# Reshaping a nanobody against an acyl carrier protein

The nanobody covers a patch of the *Streptomyces cellostaticus* acyl carrier protein where a helix bearing hydrophobic side chains meets an aspartate-rich loop.

Target sequence: MSVDNVEQPCWDEKFDSVLRQILPELPAVTPEIWDRELRALGLNSVKMVELLLRLETAYGTTLFDDDLDHRHFSTPRTMWDFVARRVNLDAAK

Starting nanobody: DVQLQASGGGSVQAGGSLRLSCVASQNLSIDFVLGWYRQVPGSQRERVALIVRDVPFYAGSVEGRFTISRDNAKNSIYLQMNNLKPEDSAVYYCRASGNASYWGQGTQVTVSS

Computed backbone of the complex, before any changes:
């Protein structure tokens, strides 16, 4: 019953690079880590702010001022979903 | 329901200093992201400095000149602004972000050349 399908990460390479700058011990991207809590992956409140600021720079957008009010960043996938939504909204304009 | 009151603005010559203060109506968790923003009429509000726990973050245009700090005993957030330039002229707003975002009413800073 072994399957050799390696699912693509739900996020792009740019997001992955930034995430690993903040969390250098992050395991290889697999479905098991997409929904793991960021705090369990070592992201404290200081690293959260740093991560958000680096993502803002990487994507050339101002996404963080509104997001500081929300707890949407509990997992890597939810953080990526927000970034991707913001980037898509800017592109559609 | 947190209320923030900003003060300390005023007029100063270029090269001068000002210290902004922001007092919260209640204690803020150490994990709140506290900050100062500024806005010139007709422009988008600009993030100037943030502090979470005791770690500060600065906009590049102010790094080395401005210092954000907090005093939890006084429920206060500060922005020390040194070597002020005319382009620093703006209304400065403090912010506390936790379960919700709270904003001060603003304090005017005017830097003359």
């Amino acid at each position: 019953m072994s399957v050799d399908n390696v699912e693509q990460p739900c996020w792009d390479e740019k997001f992955d690079s930034v995430l690993r700058q903040i969390l250098p011990e992050l395991p290889a991207v697999t479905p098991e880590i997409w929904d793991r809590e960021l705090r369990a992956l070592g992201l404290n409140s200081v690293k959260m702010v740093e991560l958000l600021l680096r993502l803002e720079t990487a994507y050339g957008t101002t996404l963080f001022d509104d997001d500081l009010d929300h707890r949407h960043f509990s997992t890597p996938r939810t953080m990526w979903d927000f970034v991707a939504r913001r980037v898509n909204l800017d592109a559609a304009k | 329901d947190v209320q923030l009151q900003a003060s300390g603005g005023g007029s100063v010559q270029a090269g001068g200093s000002l210290r902004l203060s922001c007092v919260a109506s209640q204690n803020l968790s150490i994990d709140f992201v506290l900050g100062w923003y500024r806005q010139v009429p007709g422009s988008q509000r600009e993030r100037v400095a943030l502090i979470v726990r005791d770690v500060p973050f600065y906009a590049g245009s102010v790094e080395g000149r401005f210092t954000i700090s907090r005093d939890n005993a006084k429920n206060s957030i500060y922005l020390q602004m040194n070597n002020l330039k005319p382009e620093d002229s703006a209304v400065y707003y403090c912010r506390a972000s936790g379960n919700a975002s709270y904003w001060g009413q603003g304090t005017q800073v005017t830097v003359s050349s």

All structures and binding effects here come from computation, not experiment. Numbering is sequential along each chain, with no antibody scheme. Each round makes swaps in the template, the best design so far. Residues are the nanobody's unless marked as the target's.

## Round 1

Arg53 rests on target Val46, and Phe57 on target Val49, Glu50 and Leu53. What does Arg53→Lys/Phe57→Asp do in CDR2?

Result: Predicted affinity falls steeply, and no reliable pose emerges. Aspartate probably suits this hydrophobic, partly acidic patch poorly.

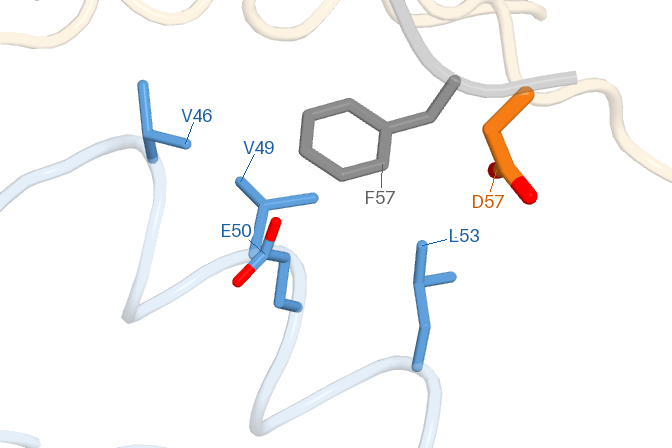
Phe57→Asp is shown with the old side chain gray, the new orange, and target Val46, Val49, Glu50 and Leu53 blue. These views use one predicted model apiece and draw its polar contacts as dashes; only those that persist from model to model count as bonds in the text.

## Round 2

Asp31 in CDR1 hydrogen-bonds to target Ser45, while Phe57 covers the helix. How does Asp31→Lys/Phe57→Met fare?

Result: Computed binding goes far down, leaving the pose uncertain. Flexible methionine may be a poor substitute for a flat ring, though lysine could also be responsible.

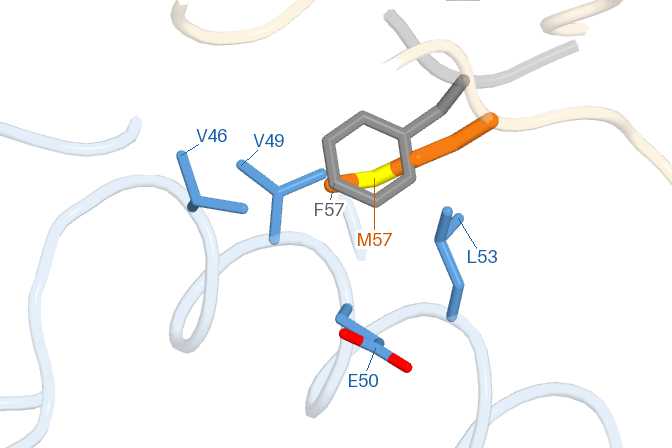
Phe57→Met appears beside target Val49, Glu50 and Leu53.

## Round 3

Arg53 touches target Val46, and Ser101 in CDR3 hydrogen-bonds to target Asp69. What follows Arg53→Tyr/Ser101→Gly?

Result: The pair is predicted to diminish binding. Tyr53 meets target Ser45, while Gly101 only grazes target Asp66. Lost hydrogen bonds, including Tyr37's to target Asp65, may contribute.

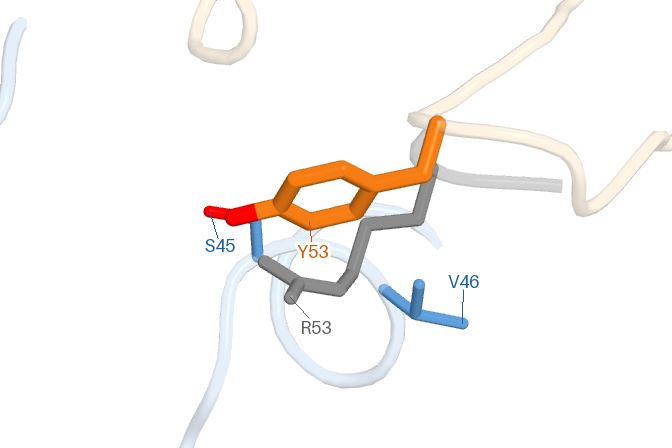
Arg53→Tyr is drawn with target Ser45 and Val46.

## Round 4

In CDR3, Ser97 hydrogen-bonds to target Leu68 and Asp69, and Ser101 to the latter. What about Ser97→Val/Ser101→Gly?

Result: Predicted affinity falls. The nanobody shifts, with Val97 against target Leu68 and Gly101 lacking a steady partner. Small valine may bury too little surface to repay the lost bonds.

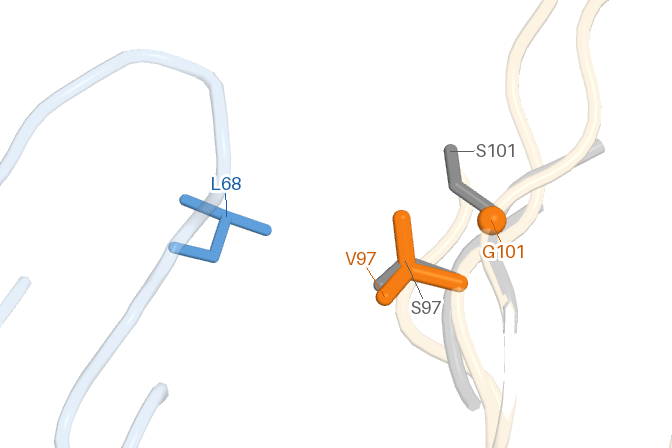
Ser97→Val/Ser101→Gly appears near target Leu68, with the old binder overlaid on the new pose.

## Round 5

The same serines both bond to target Asp69. What happens when Ser97→Arg/Ser101→Glu gives them charges?

Result: This variant is predicted to bind more weakly. In a shifted pose, Arg97 forms a salt bridge with target Asp66. Glu101 finds no lasting contact, perhaps repelled by the acidic loop.

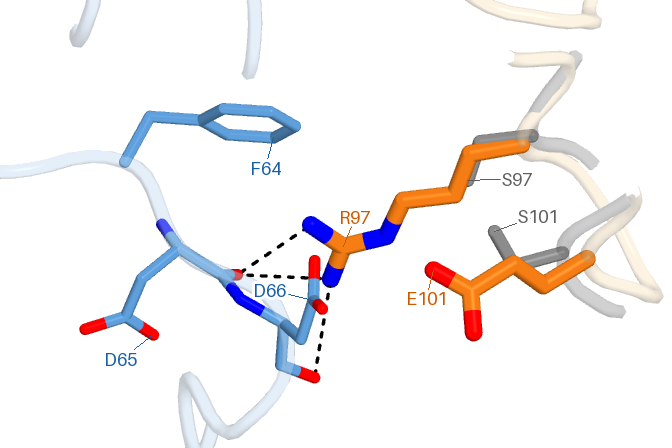
Ser97→Arg/Ser101→Glu is shown by target Phe64, Asp65 and Asp66, with the old binder superimposed on the new pose.

## Round 6

Arg53 lies against target Val46, and Ser97 bonds to the target loop. What comes of Arg53→Asp/Ser97→Leu?

Result: Predicted affinity rises, making this the template. Asp53 only brushes target Val46, Leu97 rests on target Leu68, and Asn99's backbone gains a hydrogen bond to target His70. Leucine may bury enough surface to offset serine's lost bonds, though neither swap is tested alone. Tyr37's bond to target Asp65 disappears here too, so it seems dispensable.

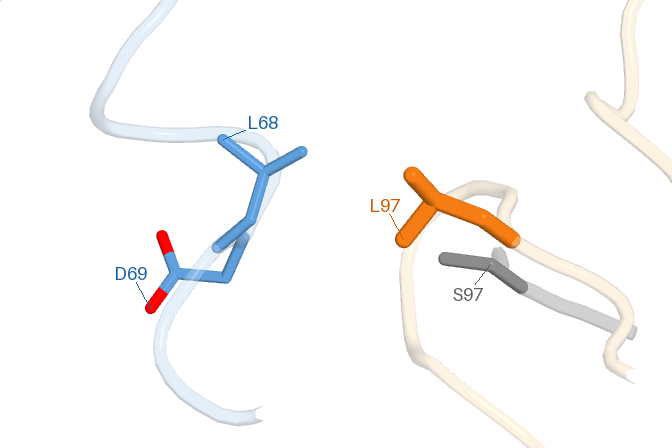
Ser97→Leu sits beside target Leu68 and Asp69.

## Round 7

Phe57 covers target Val49 and Leu53, while Gly98 in CDR3 skims target His70. How does Phe57→Lys/Gly98→His compare?

Result: Computed binding goes down sharply, with no dependable pose. Losing the ring is again a plausible cause, although histidine might also strain CDR3.

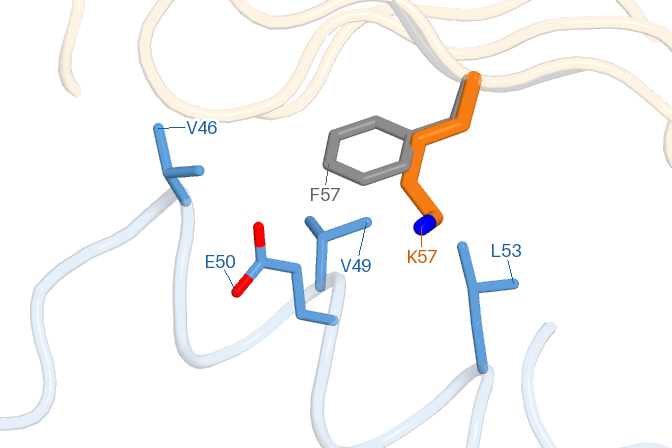
Phe57→Lys is laid onto the earlier pose, near target Val49, Glu50 and Leu53.

## Round 8

Val52 in CDR2 contacts target Ser45, Val46 and Val49, and Asp53 grazes target Val46. What does Val52→Leu/Asp53→Tyr change?

Result: Predicted affinity falls. Tyr53 reaches target Val46, but Leu52 and Val33 both lose target Val49. Despite new bonds to target Asp66 elsewhere, the added bulk may seat the helix less well.

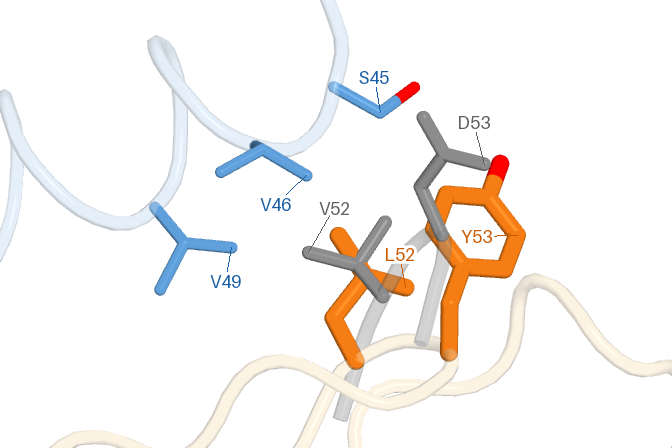
Val52→Leu/Asp53→Tyr appears with target Ser45, Val46 and Val49.

## Round 9

Val33 in CDR1 touches target Val49, and Ser101 now lacks a steady partner. What does Val33→Ile/Ser101→Gln do?

Result: The swaps are predicted to boost binding, and both join the template. Ile33 keeps target Val49, while Gln101 hydrogen-bonds to the backbone of target Leu68. Glutamine's longer reach and isoleucine's extra carbon may both help.

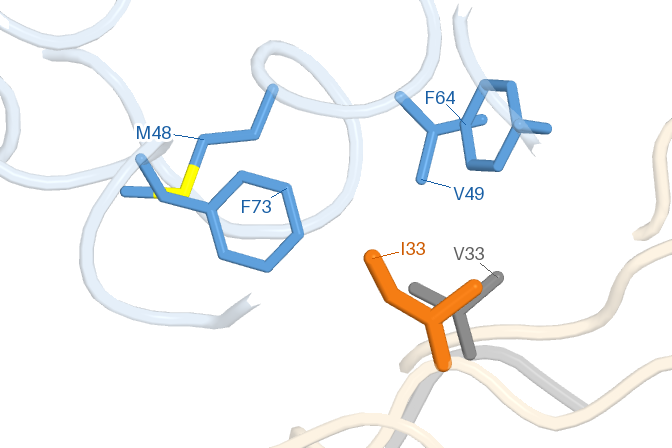
Val33→Ile is shown among target Met48, Val49, Phe64 and Phe73.

## Round 10

In CDR2, Leu50 meets target Phe64 and Val55 meets target Val46. How does Leu50→Met/Val55→Ser fare?

Result: Computed binding goes down. Both contacts persist, and Met50 adds target Leu53. Polar serine may cover target Val46 less well, but the contacts offer no clear explanation.

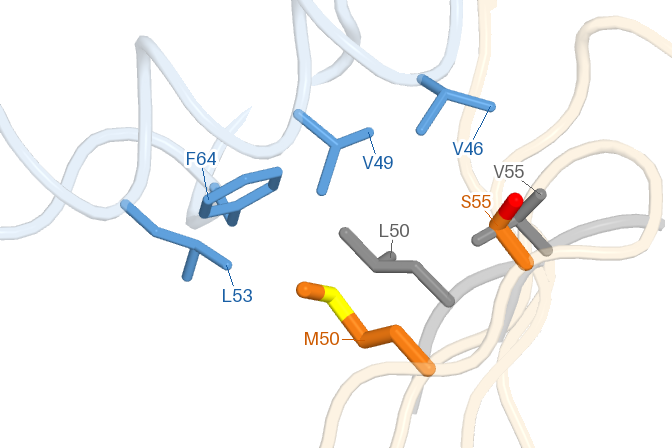
Leu50→Met/Val55→Ser is drawn with target Val46, Val49, Leu53 and Phe64.

## Round 11

Asp53 skims target Val46, while Arg95 in CDR3 hydrogen-bonds to the backbone of target Asp65 and Leu68. What follows Asp53→Ser/Arg95→Tyr?

Result: The design is predicted to bind more weakly. Ser53 stays peripheral, and Tyr95 leans on target Phe64 without arginine's backbone bonds, whose loss is the likelier cause.

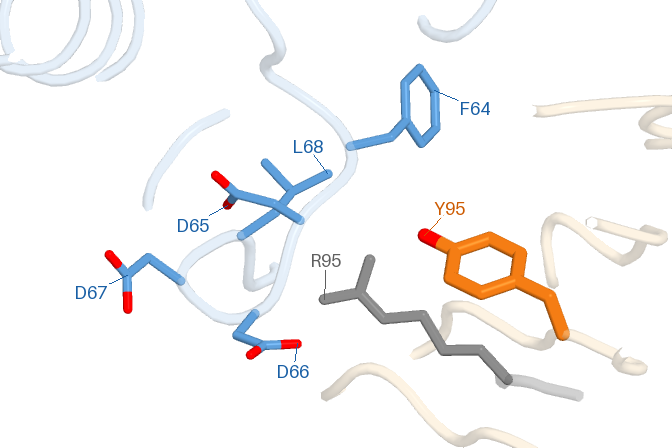
Arg95→Tyr appears beside the target loop from Phe64 to Leu68.

## Round 12

Ile33 contacts target Val49, and Val52 contacts target Ser45 and Val46. What about Ile33→Pro/Val52→Ala?

Result: Predicted affinity holds about level, and the template stays. Those contacts remain, and Pro33 adds target Ser45 and Met48. New packing may balance the loss of framework Arg47's salt bridge to target Glu56.

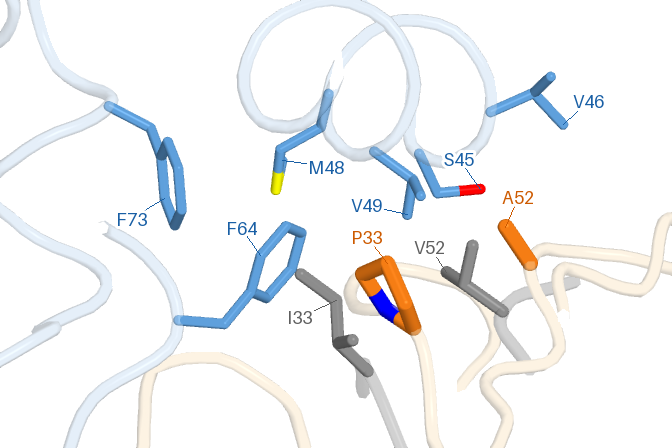
Ile33→Pro/Val52→Ala is shown with target Ser45, Val46, Met48 and Val49.

## Round 13

Phe32 in CDR1 has no stable target contact, and Ala100 in CDR3 brushes target His70. What comes of Phe32→Trp/Ala100→Gly?

Result: Computed binding goes up, and the template takes both swaps. Trp32 also lacks a steady partner, and Gly100 only grazes target Asp69 and His70, but Arg95 gains a bond to target Asp66's backbone. The benefit may be indirect, through loop shape.

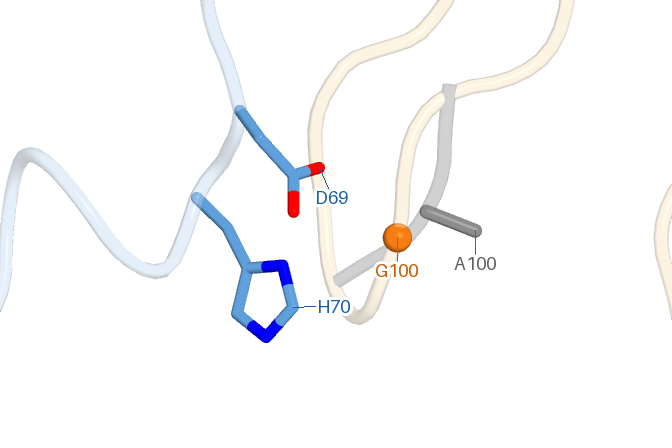
Ala100→Gly sits near target Asp69 and His70.

## Round 14

Asp31's backbone bonds to target Ser45, and Arg95 to the backbone of target Asp65, Asp66 and Leu68. How does Asp31→Leu/Arg95→His compare?

Result: Predicted affinity falls a long way. Neither new residue holds a contact, although Trp32 now reaches the target. Histidine is probably too short to replace arginine along the loop.

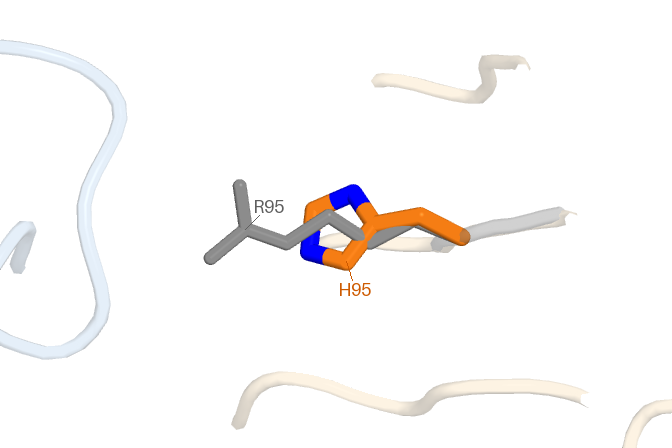
Arg95→His is shown with the old binder laid onto the new pose and no target residue near enough to draw.

## Round 15

With Asp31 bonded to target Ser45 and Phe57 against target Val49, Glu50 and Leu53, what does Asp31→Ser/Phe57→Tyr do?

Result: The pair is predicted to diminish binding greatly. Ser31 keeps the backbone bond, but Tyr57 loses target Glu50, Val55 loses target Val46, and Arg95 loses its bond to target Asp66. Tyrosine's hydroxyl may fit poorly, though its effect is not isolated.

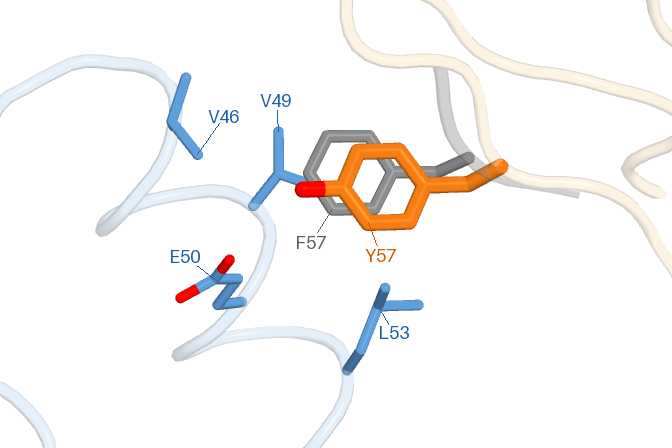
Phe57→Tyr appears with target Val46, Val49, Glu50 and Leu53.

## Round 16

Ile33 touches target Val49 and Phe73, and Gln101 bonds to the backbone of target Asp66 and Leu68. What follows Ile33→Met/Gln101→Trp?

Result: Computed binding goes down steeply. Met33 adds target Met48, but Trp101 keeps only the bond to target Asp66, which loses its links to Arg45 and Arg95. The bulky ring may disrupt this polar network.

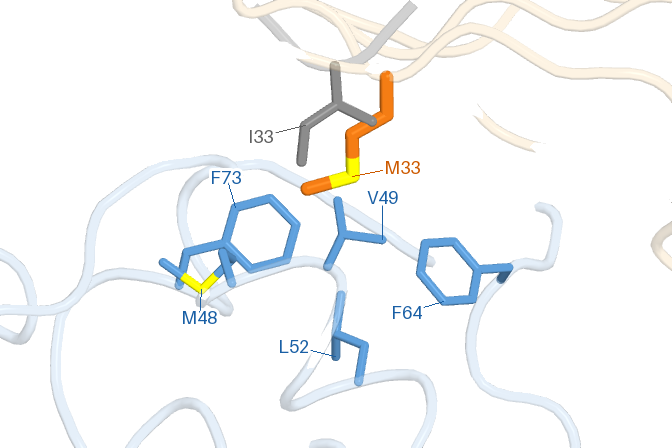
Ile33→Met is drawn among target Met48, Val49, Leu52, Phe64 and Phe73.

## Round 17

Leu97 rests on target Leu68, Asp69 and Phe73, while Gln101 bonds to the target loop's backbone. How does Leu97→Lys/Gln101→Leu fare?

Result: The variant is predicted to bind far more weakly. Lys97 retains only target Leu68, Leu101 has no steady partner, and Arg45's salt bridge to target Asp66 disappears. Reduced packing and leucine's lack of a polar group probably both matter.

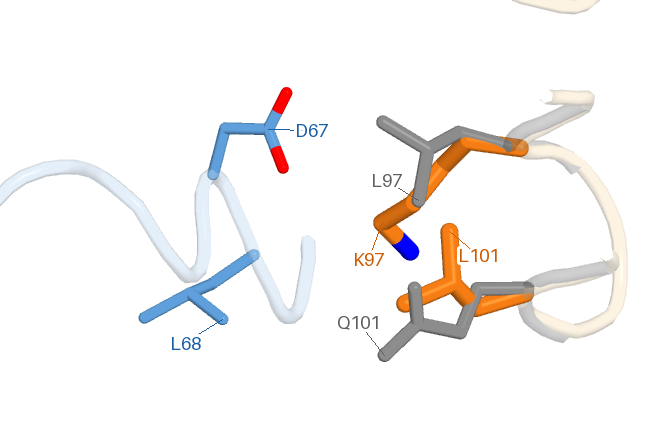
Leu97→Lys/Gln101→Leu appears by target Asp67 and Leu68, with the old binder overlaid on the new pose.

## Which design comes out best?

The round 13 template is predicted to bind far more tightly than the start, with a confidently modelled interface. It carries Phe32→Trp/Val33→Ile/Arg53→Asp/Ser97→Leu/Ala100→Gly/Ser101→Gln.

Final nanobody: DVQLQASGGGSVQAGGSLRLSCVASQNLSIDWILGWYRQVPGSQRERVALIVDDVPFYAGSVEGRFTISRDNAKNSIYLQMNNLKPEDSAVYYCRALGNGQYWGQGTQVTVSS

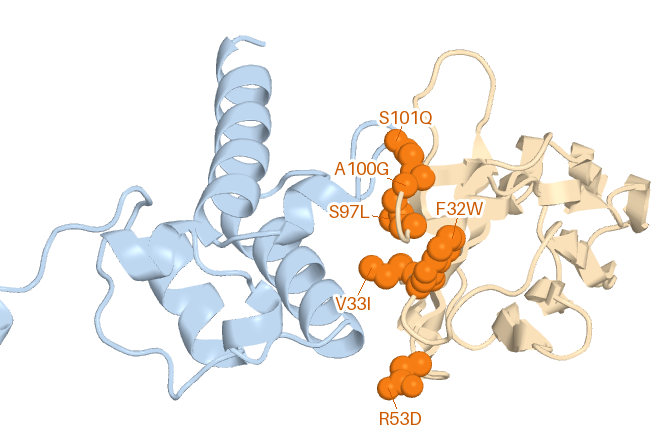
The final complex shows the target in pale blue, the binder in pale orange and the changed side chains as orange spheres.

## What does this target want from a binder?

Because swaps come in pairs, single-position preferences are inferences. On the target's helix, the predictions favor hydrophobic cover: Phe57 over target Val49 and Leu53, with compact side chains at binder positions 33, 52 and 55. Tyr37 and Leu50 cover target Phe64, and Leu97 covers target Leu68 and Phe73.

Along the acidic loop, they favor long hydrogen-bond donors, Arg95 and Gln101, that reach the target's backbone. Framework Arg45 and Arg47 add salt bridges to target Asp66 and Glu56, respectively. Trp32 and Gly100 are favored together despite little direct contact.

The predictions argue against replacing Phe57, even with tyrosine, putting rings at binder position 95, or placing acidic or bulky hydrophobic residues at 101. Positive charge alone seems insufficient for this acidic surface, since designs with arginine or lysine at 97 lose predicted affinity.